Q: The target is a MarR family transcriptional regulator, with this sequence: MSNSIEIPFSTTLLVRDTCLCLHVQRAARALARLFDDALRPVGLTNGQFSLMMSLNRPEPPPMGPVATLLAMDQTTLTAALKPLQRRGWIDVMENPKDRRRRLLSLTAEGKATLARALPIWESTHAAIDGRLPDGGPARLRQDLQAVSSSMSTETAKPARSPRPPRRGGEAAAK

The starting minibinder is: MTIYEKVEAKAVELFATFSYNESQIRAAIYIDEVAEENGQDSPEDIEKLIAVYFEVRDEYYDIEDEF

Here is the predicted structure of the unmutated complex.
Amino acid sequence: MSNSIEIPFSTTLLVRDTCLCLHVQRAARALARLFDDALRPVGLTNGQFSLMMSLNRPEPPPMGPVATLLAMDQTTLTAALKPLQRRGWIDVMENPKDRRRRLLSLTAEGKATLARALPIWESTHAAIDGRLPDGGPARLRQDLQAVSSSMSTETAKPARSPRPPRRGGEAAAK
Amino acid sequence: MTIYEKVEAKAVELFATFSYNESQIRAAIYIDEVAEENGQDSPEDIEKLIAVYFEVRDEYYDIEDEF
């Protein structure tokens, strides 16, 4: 009188071999580890390099656009900034007129650290190109962009109301 | 548990729970907190804790990332 519902092991192998989500996650971890190891002598992780590069602009950017660029929510970005501030590599400037618009900038030491990291990043990218068949990173980037664009234009986004629109209404005189 | 054992245990938990990069962000926060709580928050003390984190990373992912 026993019953069992089983998914065949051949289906497990099919998912293992074909699931894009699985394969992308494994590739992202391998690349991140590769860049982490390469950047360790400069004292940067791969994420810190990307974060600091995102601040290398003519004008200090605000938090929101940086968070969007890095695919982080603002709470995660705020936490990621703390070690960089402690190292003296970035400044976070409060906007006294709008405390939600903090500006982010590289310090002189942050710029110097990023400059030391750049040749390491370039060499690491060259090594990746040597491991990939014809068309290396460009082909991979194109395919990842196609997947990302299709998913971002198609999924029913959750309602976009995370920001409270507290504008202190223009309450009419009573 | 020593502060090093706390960081080691936390790193294992984080790698089992979160993505690679998210684990790093959370570990950096944890290391700062536990170092301050134990009065061992000099730059040299922090570097030693970061080294523990990367040793755990190496052990954790050498097993999973072999193809």
């Amino acid at each position: 009188m026993s019953n069992s519902i089983e998914i065949p092991f051949s289906t497990t192998l099919l998912v293992r071999d074909t699931c894009l989500c699985l394969h992308v996650q494994r590739a992202a971890r391998a690349l991140a580890r590769l860049f982490d190891d390469a950047l360790r002598p400069v004292g940067l992780t791969n994420g810190q390099f990307s974060l600091m590069m995102s601040l290398n602009r003519p004008e200090p950017p605000p938090m929101g656009p940086v968070a969007t660029l890095l695919a982080m929510d603002q709470t995660t970005l705020t936490a990621a900034l703390k070690p960089l501030q402690r190292r003296g590599w970035i400044d976070v400037m409060e906007n006294p007129k709008d405390r939600r618009r903090r500006l982010l900038s590289l310090t002189a030491e942050g710029k110097a650290t990023l400059a030391r990291a750049l040749p390491i990043w370039e060499s690491t990218h060259a090594a990746i190109d040597g491991r990939l068949p014809d068309g290396g990173p460009a082909r991979l980037r194109q395919d990842l962009q196609a997947v990302s664009s299709s998913m971002s234009t198609e999924t029913a986004k959750p309602a976009r109301s995370p920001r409270p629109p507290r504008r202190g209404g223009e309450a009419a005189a009573k | 548990m020593t502060i090093y054992e706390k960081v080691e245990a936390k790193a294992v938990e984080l790698f089992a729970t979160f993505s690679y990069n998210e684990s790093q962000i959370r570990a950096a926060i944890y290391i700062d907190e536990v170092a301050e709580e134990n009065g061992q928050d000099s730059p040299e003390d922090i570097e030693k804790l970061i080294a523990v984190y990367f040793e755990v990373r190496d052990e954790y992912y050498d097993i999973e990332d072999e193809f």

A: All structures and binding effects here are computed predictions, untested by experiment.

Q: Does Q24R in the binder improve recognition of the target?

A: No, predicted recognition worsens. Position 24 is in helix 2, but neither version has a reliable placement on the target, so contacts can't explain the difference. The starting sequence remains the working design.

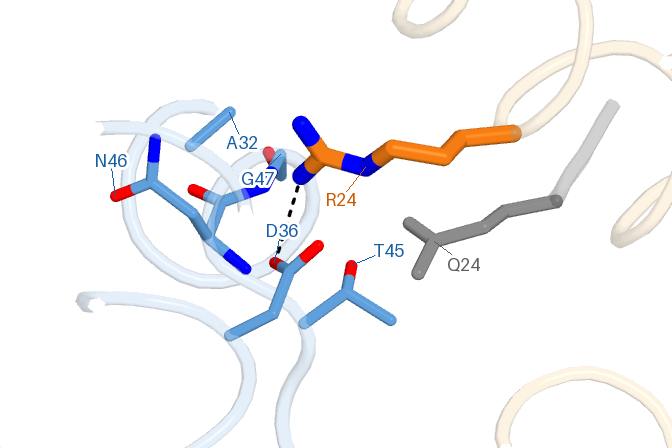
Q24R near target D36, T45 and N46, with the old side chain gray, the new one orange and target residues blue. These views use one predicted model apiece and draw its polar contacts as dashes; some don't hold up in repeat predictions, and the text doesn't count them.

Q: How would F54Y change the interaction?

A: It is predicted to strengthen it. The binder now settles into a defined position, with Y54 in helix 3 lying against target R40. Tyrosine keeps the ring and adds a hydroxyl, which may suit this polar surface better. F54Y enters the working design.

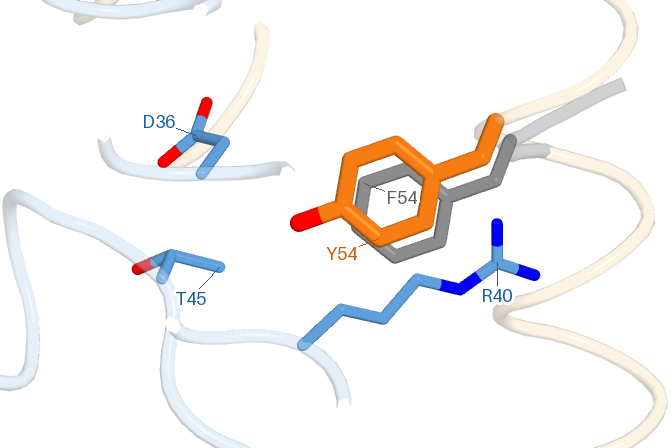
F54Y beside target D36, R40 and T45.

Q: Is A28V+Q40I an upgrade?

A: Yes, a predicted upgrade, and both changes stay. In helix 2, A28 only grazes target Q48 and P83, whereas V28 rests against P83. The binder's loop position 40 goes from no lasting contact to brushing target R86, and binder Q24 gains a hydrogen bond to target N46. Better nonpolar packing on the proline may help, but this step doesn't separate the two changes.

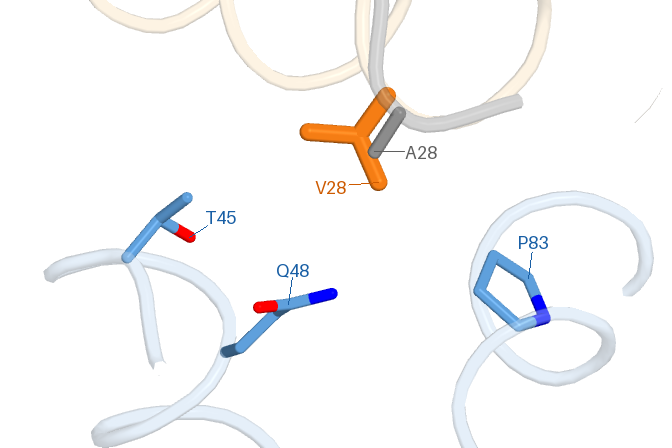
A28V with target T45, Q48 and P83.

Q: Any binding benefit from V28A+P43K?

A: None. The pair is a predicted liability and is dropped. Alanine returns to skimming target Q48 and P83, while lysine in helix 3 loses the proline's light touch on target R87. Either loss could matter, and a positive charge may be unwelcome near that arginine.

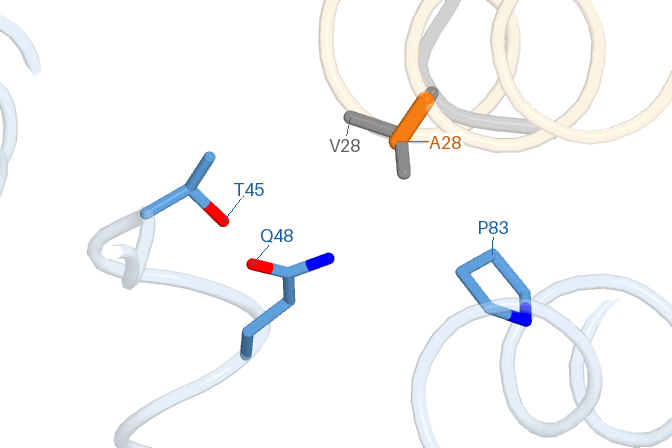
V28A with target T45, Q48 and P83.

Q: Does P43Q+E47W confer better recognition?

A: No, predicted recognition is about the same, so neither is kept. Binder Q43 stays in faint contact with target R87 and also brushes W89. In helix 3, E47 gives up a salt bridge to target R40, and the tryptophan lies against target R40, G43 and L44. The new packing may simply offset the lost charge pair.

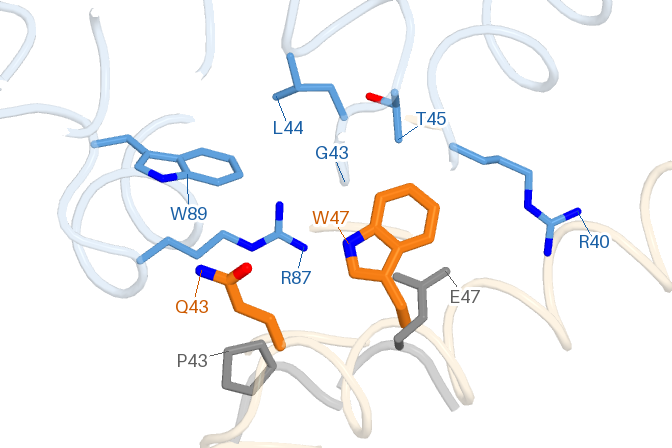
P43Q+E47W among target R40, G43, L44, R87 and W89.

Q: What would R57Q do to the interaction?

A: It would weaken it greatly, according to the predictions. Binder R57, in helix 3, forms a salt bridge with target D37 and leans on target R33 despite their like charges. With glutamine, the binder has no reliable placement, suggesting that the bridge and packing outweigh the repulsion. R57 stays.

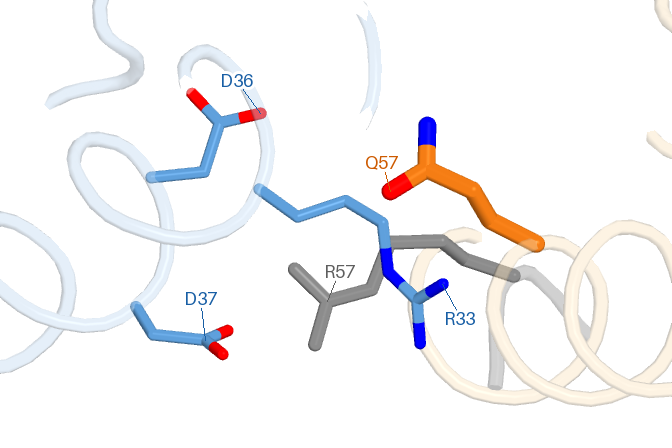
R57Q near target R33, D36 and D37.

Q: Is A51V an upgrade?

A: No, more of a predicted sidegrade, and it isn't carried forward. Both side chains at this helix 3 position only graze target R40. A salt bridge appears between binder D41 and target R86, without a clear overall gain.

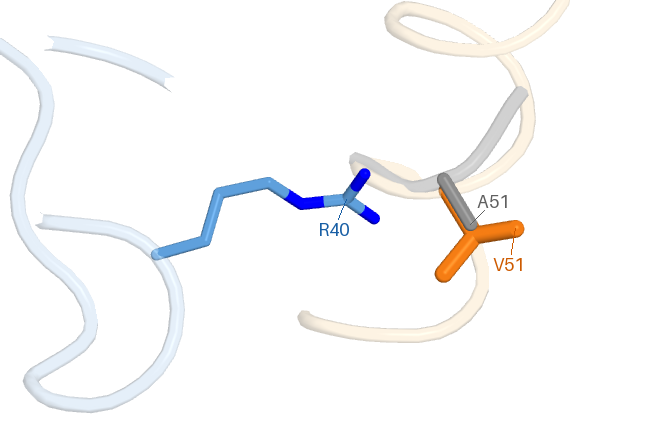
A51V beside target R40.

Q: Any benefit from D58E?

A: None. It's a large predicted liability, so D58 stays. This helix 3 aspartate pairs with target R33, and with glutamate the binding arrangement becomes uncertain. The charge is unchanged, so side-chain length probably matters here.

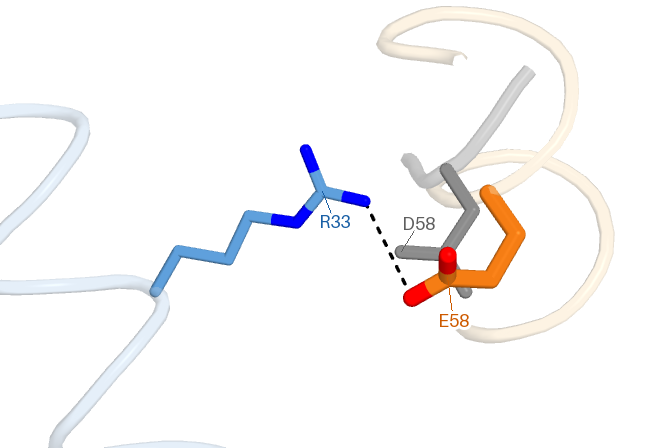
D58E beside target R33.

Q: Does D32L improve recognition?

A: No, predicted recognition worsens sharply. Binder D32, in helix 2, sits against target P83 and R86 and forms a salt bridge with the arginine. Leucine can't supply that charge, which may be why the variant finds no convincing fit. The working design keeps D32.

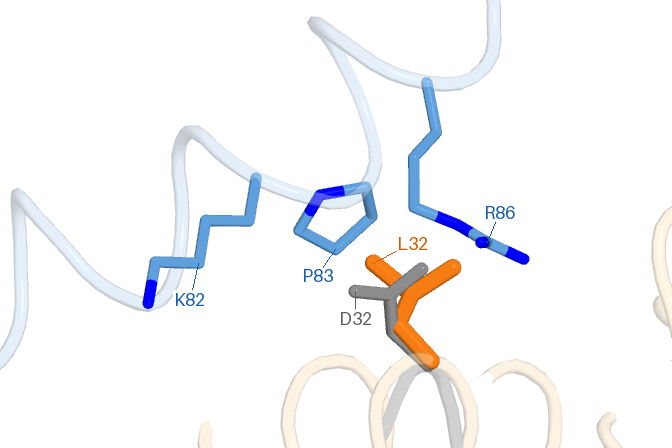
D32L laid onto the earlier design's pose, near target K82, P83 and R86.

Q: How would V56A change the interaction?

A: It is expected to strengthen it, and the change is kept. Neither residue at this helix 3 position makes lasting contact with the target, so the contacts don't explain the gain.

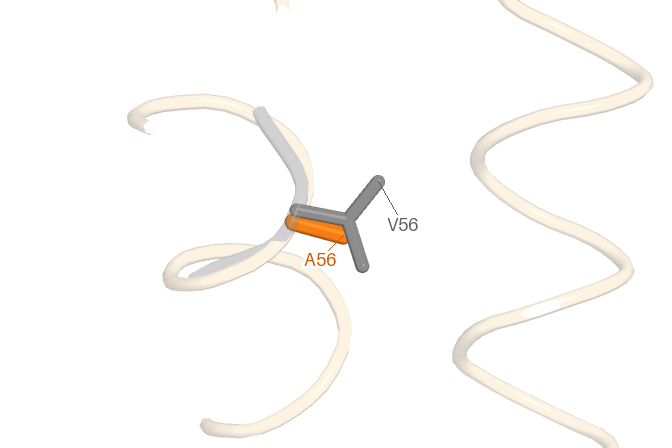
V56A, with no target residue close enough to be drawn.

Q: Is S23A+A51D an upgrade?

A: Yes, a computed upgrade, and both join the working design. Position 23 in helix 2 has no stable target contact before or after. Position 51 goes from grazing target R40 to forming a salt bridge with it, something the earlier valine couldn't offer. That is a plausible source of the gain, though S23A may contribute too.

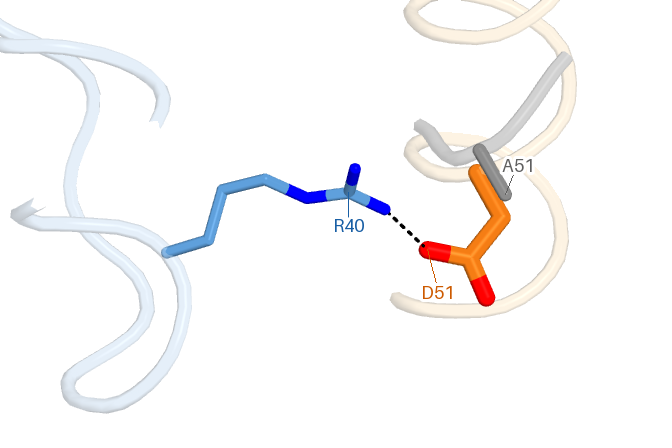
A51D beside target R40.

Q: Any binding benefit from Y20E+I29T?

A: None. The pair is a severe predicted liability and is discarded. In helix 2, binder Y20 nestles against target R29, A32 and R33 and hydrogen-bonds to D36, while binder I29 covers target A79 and A80. The variant has no dependable placement. Losing ring packing, nonpolar bulk or both could be responsible.

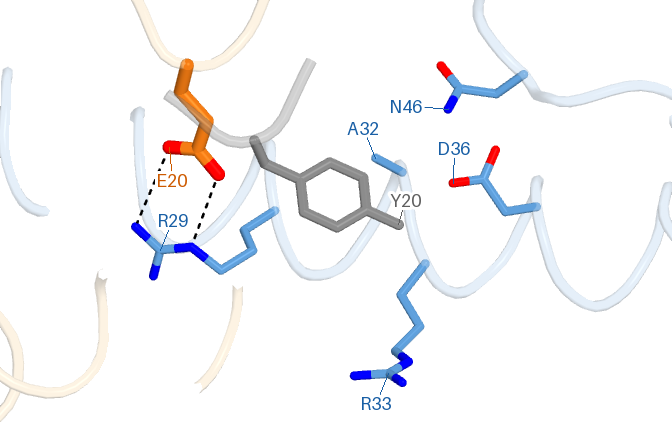
Y20E among target R29, A32, R33 and D36.

Q: Does Q24H+D32M confer improved recognition?

A: No, modeled recognition is far worse, and neither is kept. In the working design, Q24 rests on target T45 and hydrogen-bonds to D36, T45 and N46, while binder D32 meets target P83 and pairs with R86. The variant can't be placed with confidence. Losing the aspartate's charge might be enough, as D32L suggests, so the histidine's own effect is unclear.

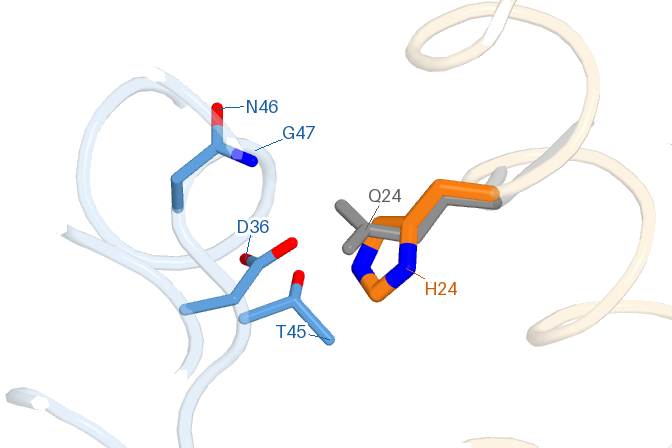
Q24H laid onto the earlier design's pose, near target D36, T45, N46 and G47.

Q: How would N21Q+I25T affect the interaction?

A: It is predicted to strengthen it, so both helix 2 changes are adopted. Binder Q21 keeps the hydrogen bond that asparagine makes to target N46. Binder I25 presses against target M72, whereas threonine only skims M72 and T76. These contacts offer no clear reason for the gain, and neither change can be credited alone.

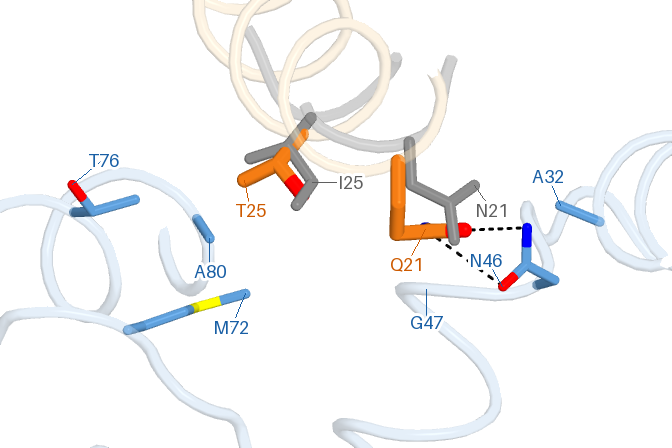
N21Q+I25T near target N46, M72 and T76.

Q: Is D51A+R57Q an upgrade?

A: No, a large predicted downgrade, and the working design stands. The salt bridges to target R40 and D37 both disappear, leaving A51 and Q57 in only glancing contact with target R40 and R33, respectively. Binder Q24 also loses its hydrogen bonds to target T45 and the G47 backbone, so the disturbance seems to reach helix 2. R57Q is already very costly alone, which leaves the share of D51A uncertain.

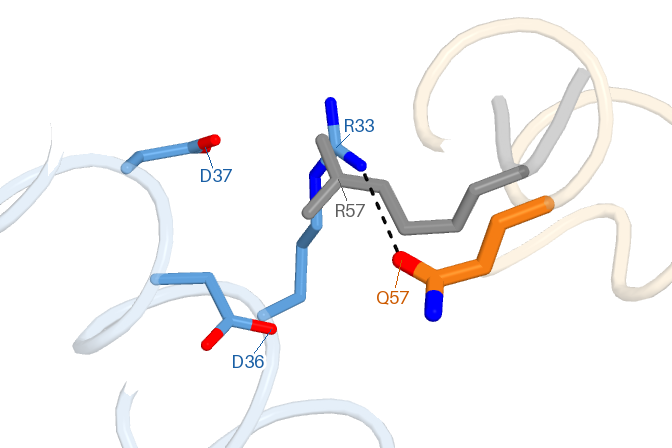
R57Q with target R33, D36 and D37.

Q: Any benefit from Y54E?

A: None. It's a major predicted liability, so Y54 stays. The tyrosine lies across target D36 and R40, while glutamate keeps only the R40 contact and adds a salt bridge there. Binder E47 also gains a bridge to target R40, and binder R57 gains one to target D36 but loses its packing against R33. Extra charge pairs apparently can't replace the fit of the tyrosine.

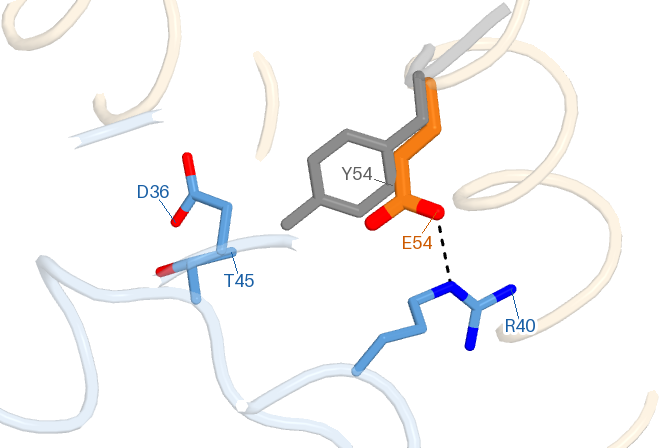
Y54E beside target D36, R40 and T45.

Q: Does Q24E improve recognition?

A: No, predicted recognition is essentially unaffected, and Q24 stays. Glutamate still rests on target T45 and hydrogen-bonds to T45, N46 and the G47 backbone. The hydrogen bond to target D36 gives way to a close approach of like charges. Keeping glutamine's shape and most of its bonds may make that tolerable.

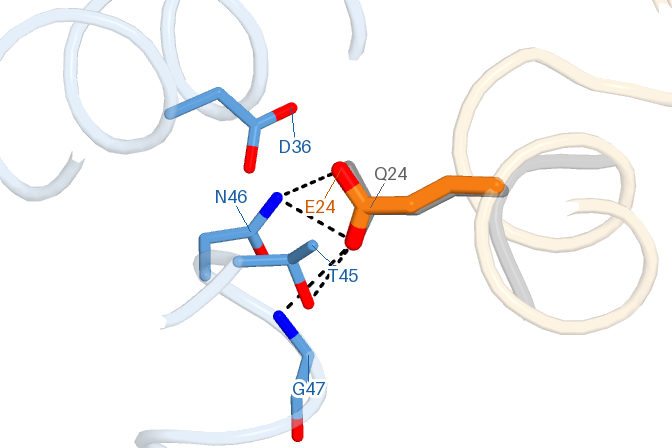
Q24E among target D36, T45, N46 and G47.

Q: Which design comes out best overall?

A: The one carrying N21Q+S23A+I25T+A28V+Q40I+A51D+F54Y+V56A. It is predicted to be far better than the start, with a confidently modeled interface.

Its sequence is: MTIYEKVEAKAVELFATFSYQEAQTRAVIYIDEVAEENGIDSPEDIEKLIDVYYEARDEYYDIEDEF

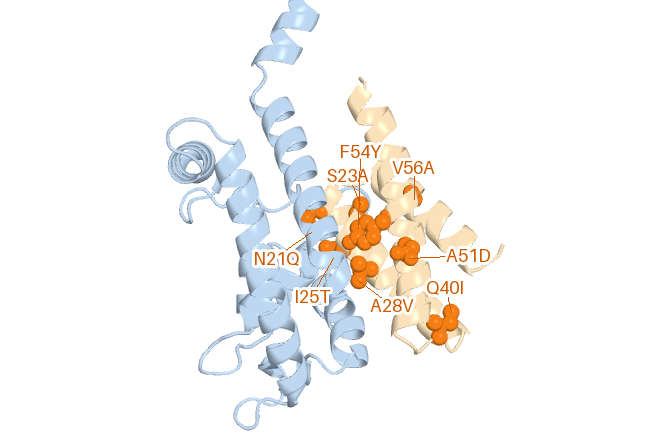
The whole final complex, with the target pale blue, the binder pale orange and side chains that differ from the start as orange spheres.

Q: What does this target want from a binder?

A: The predictions favor well-placed aspartates and tyrosines facing an arginine-rich surface. Binder D32 pairs with target R86, D51 with target R40, and D58, D62 and D65 with target R33. Binder R57 supplies the opposite charge for target D37. Binder Y20 lies against target R29, A32 and R33, and Y54 against target D36 and R40. Binder Y61, F67 and P43 add packing on target R29, R16 and R87, respectively, though no step isolates their value.

Along helix 2, the favored design has glutamines at 21 and 24 hydrogen-bonding around target N46, with glutamate tolerated at 24, and a nonpolar I29 over target A79 and A80.

The predictions argue against a nonpolar residue in place of binder D32, glutamine at 57, a longer acid at 58, glutamate at 54 and, at least in the starting design, arginine at 24. Matching the target's charge appears to help only when the side chain's length and packing also fit.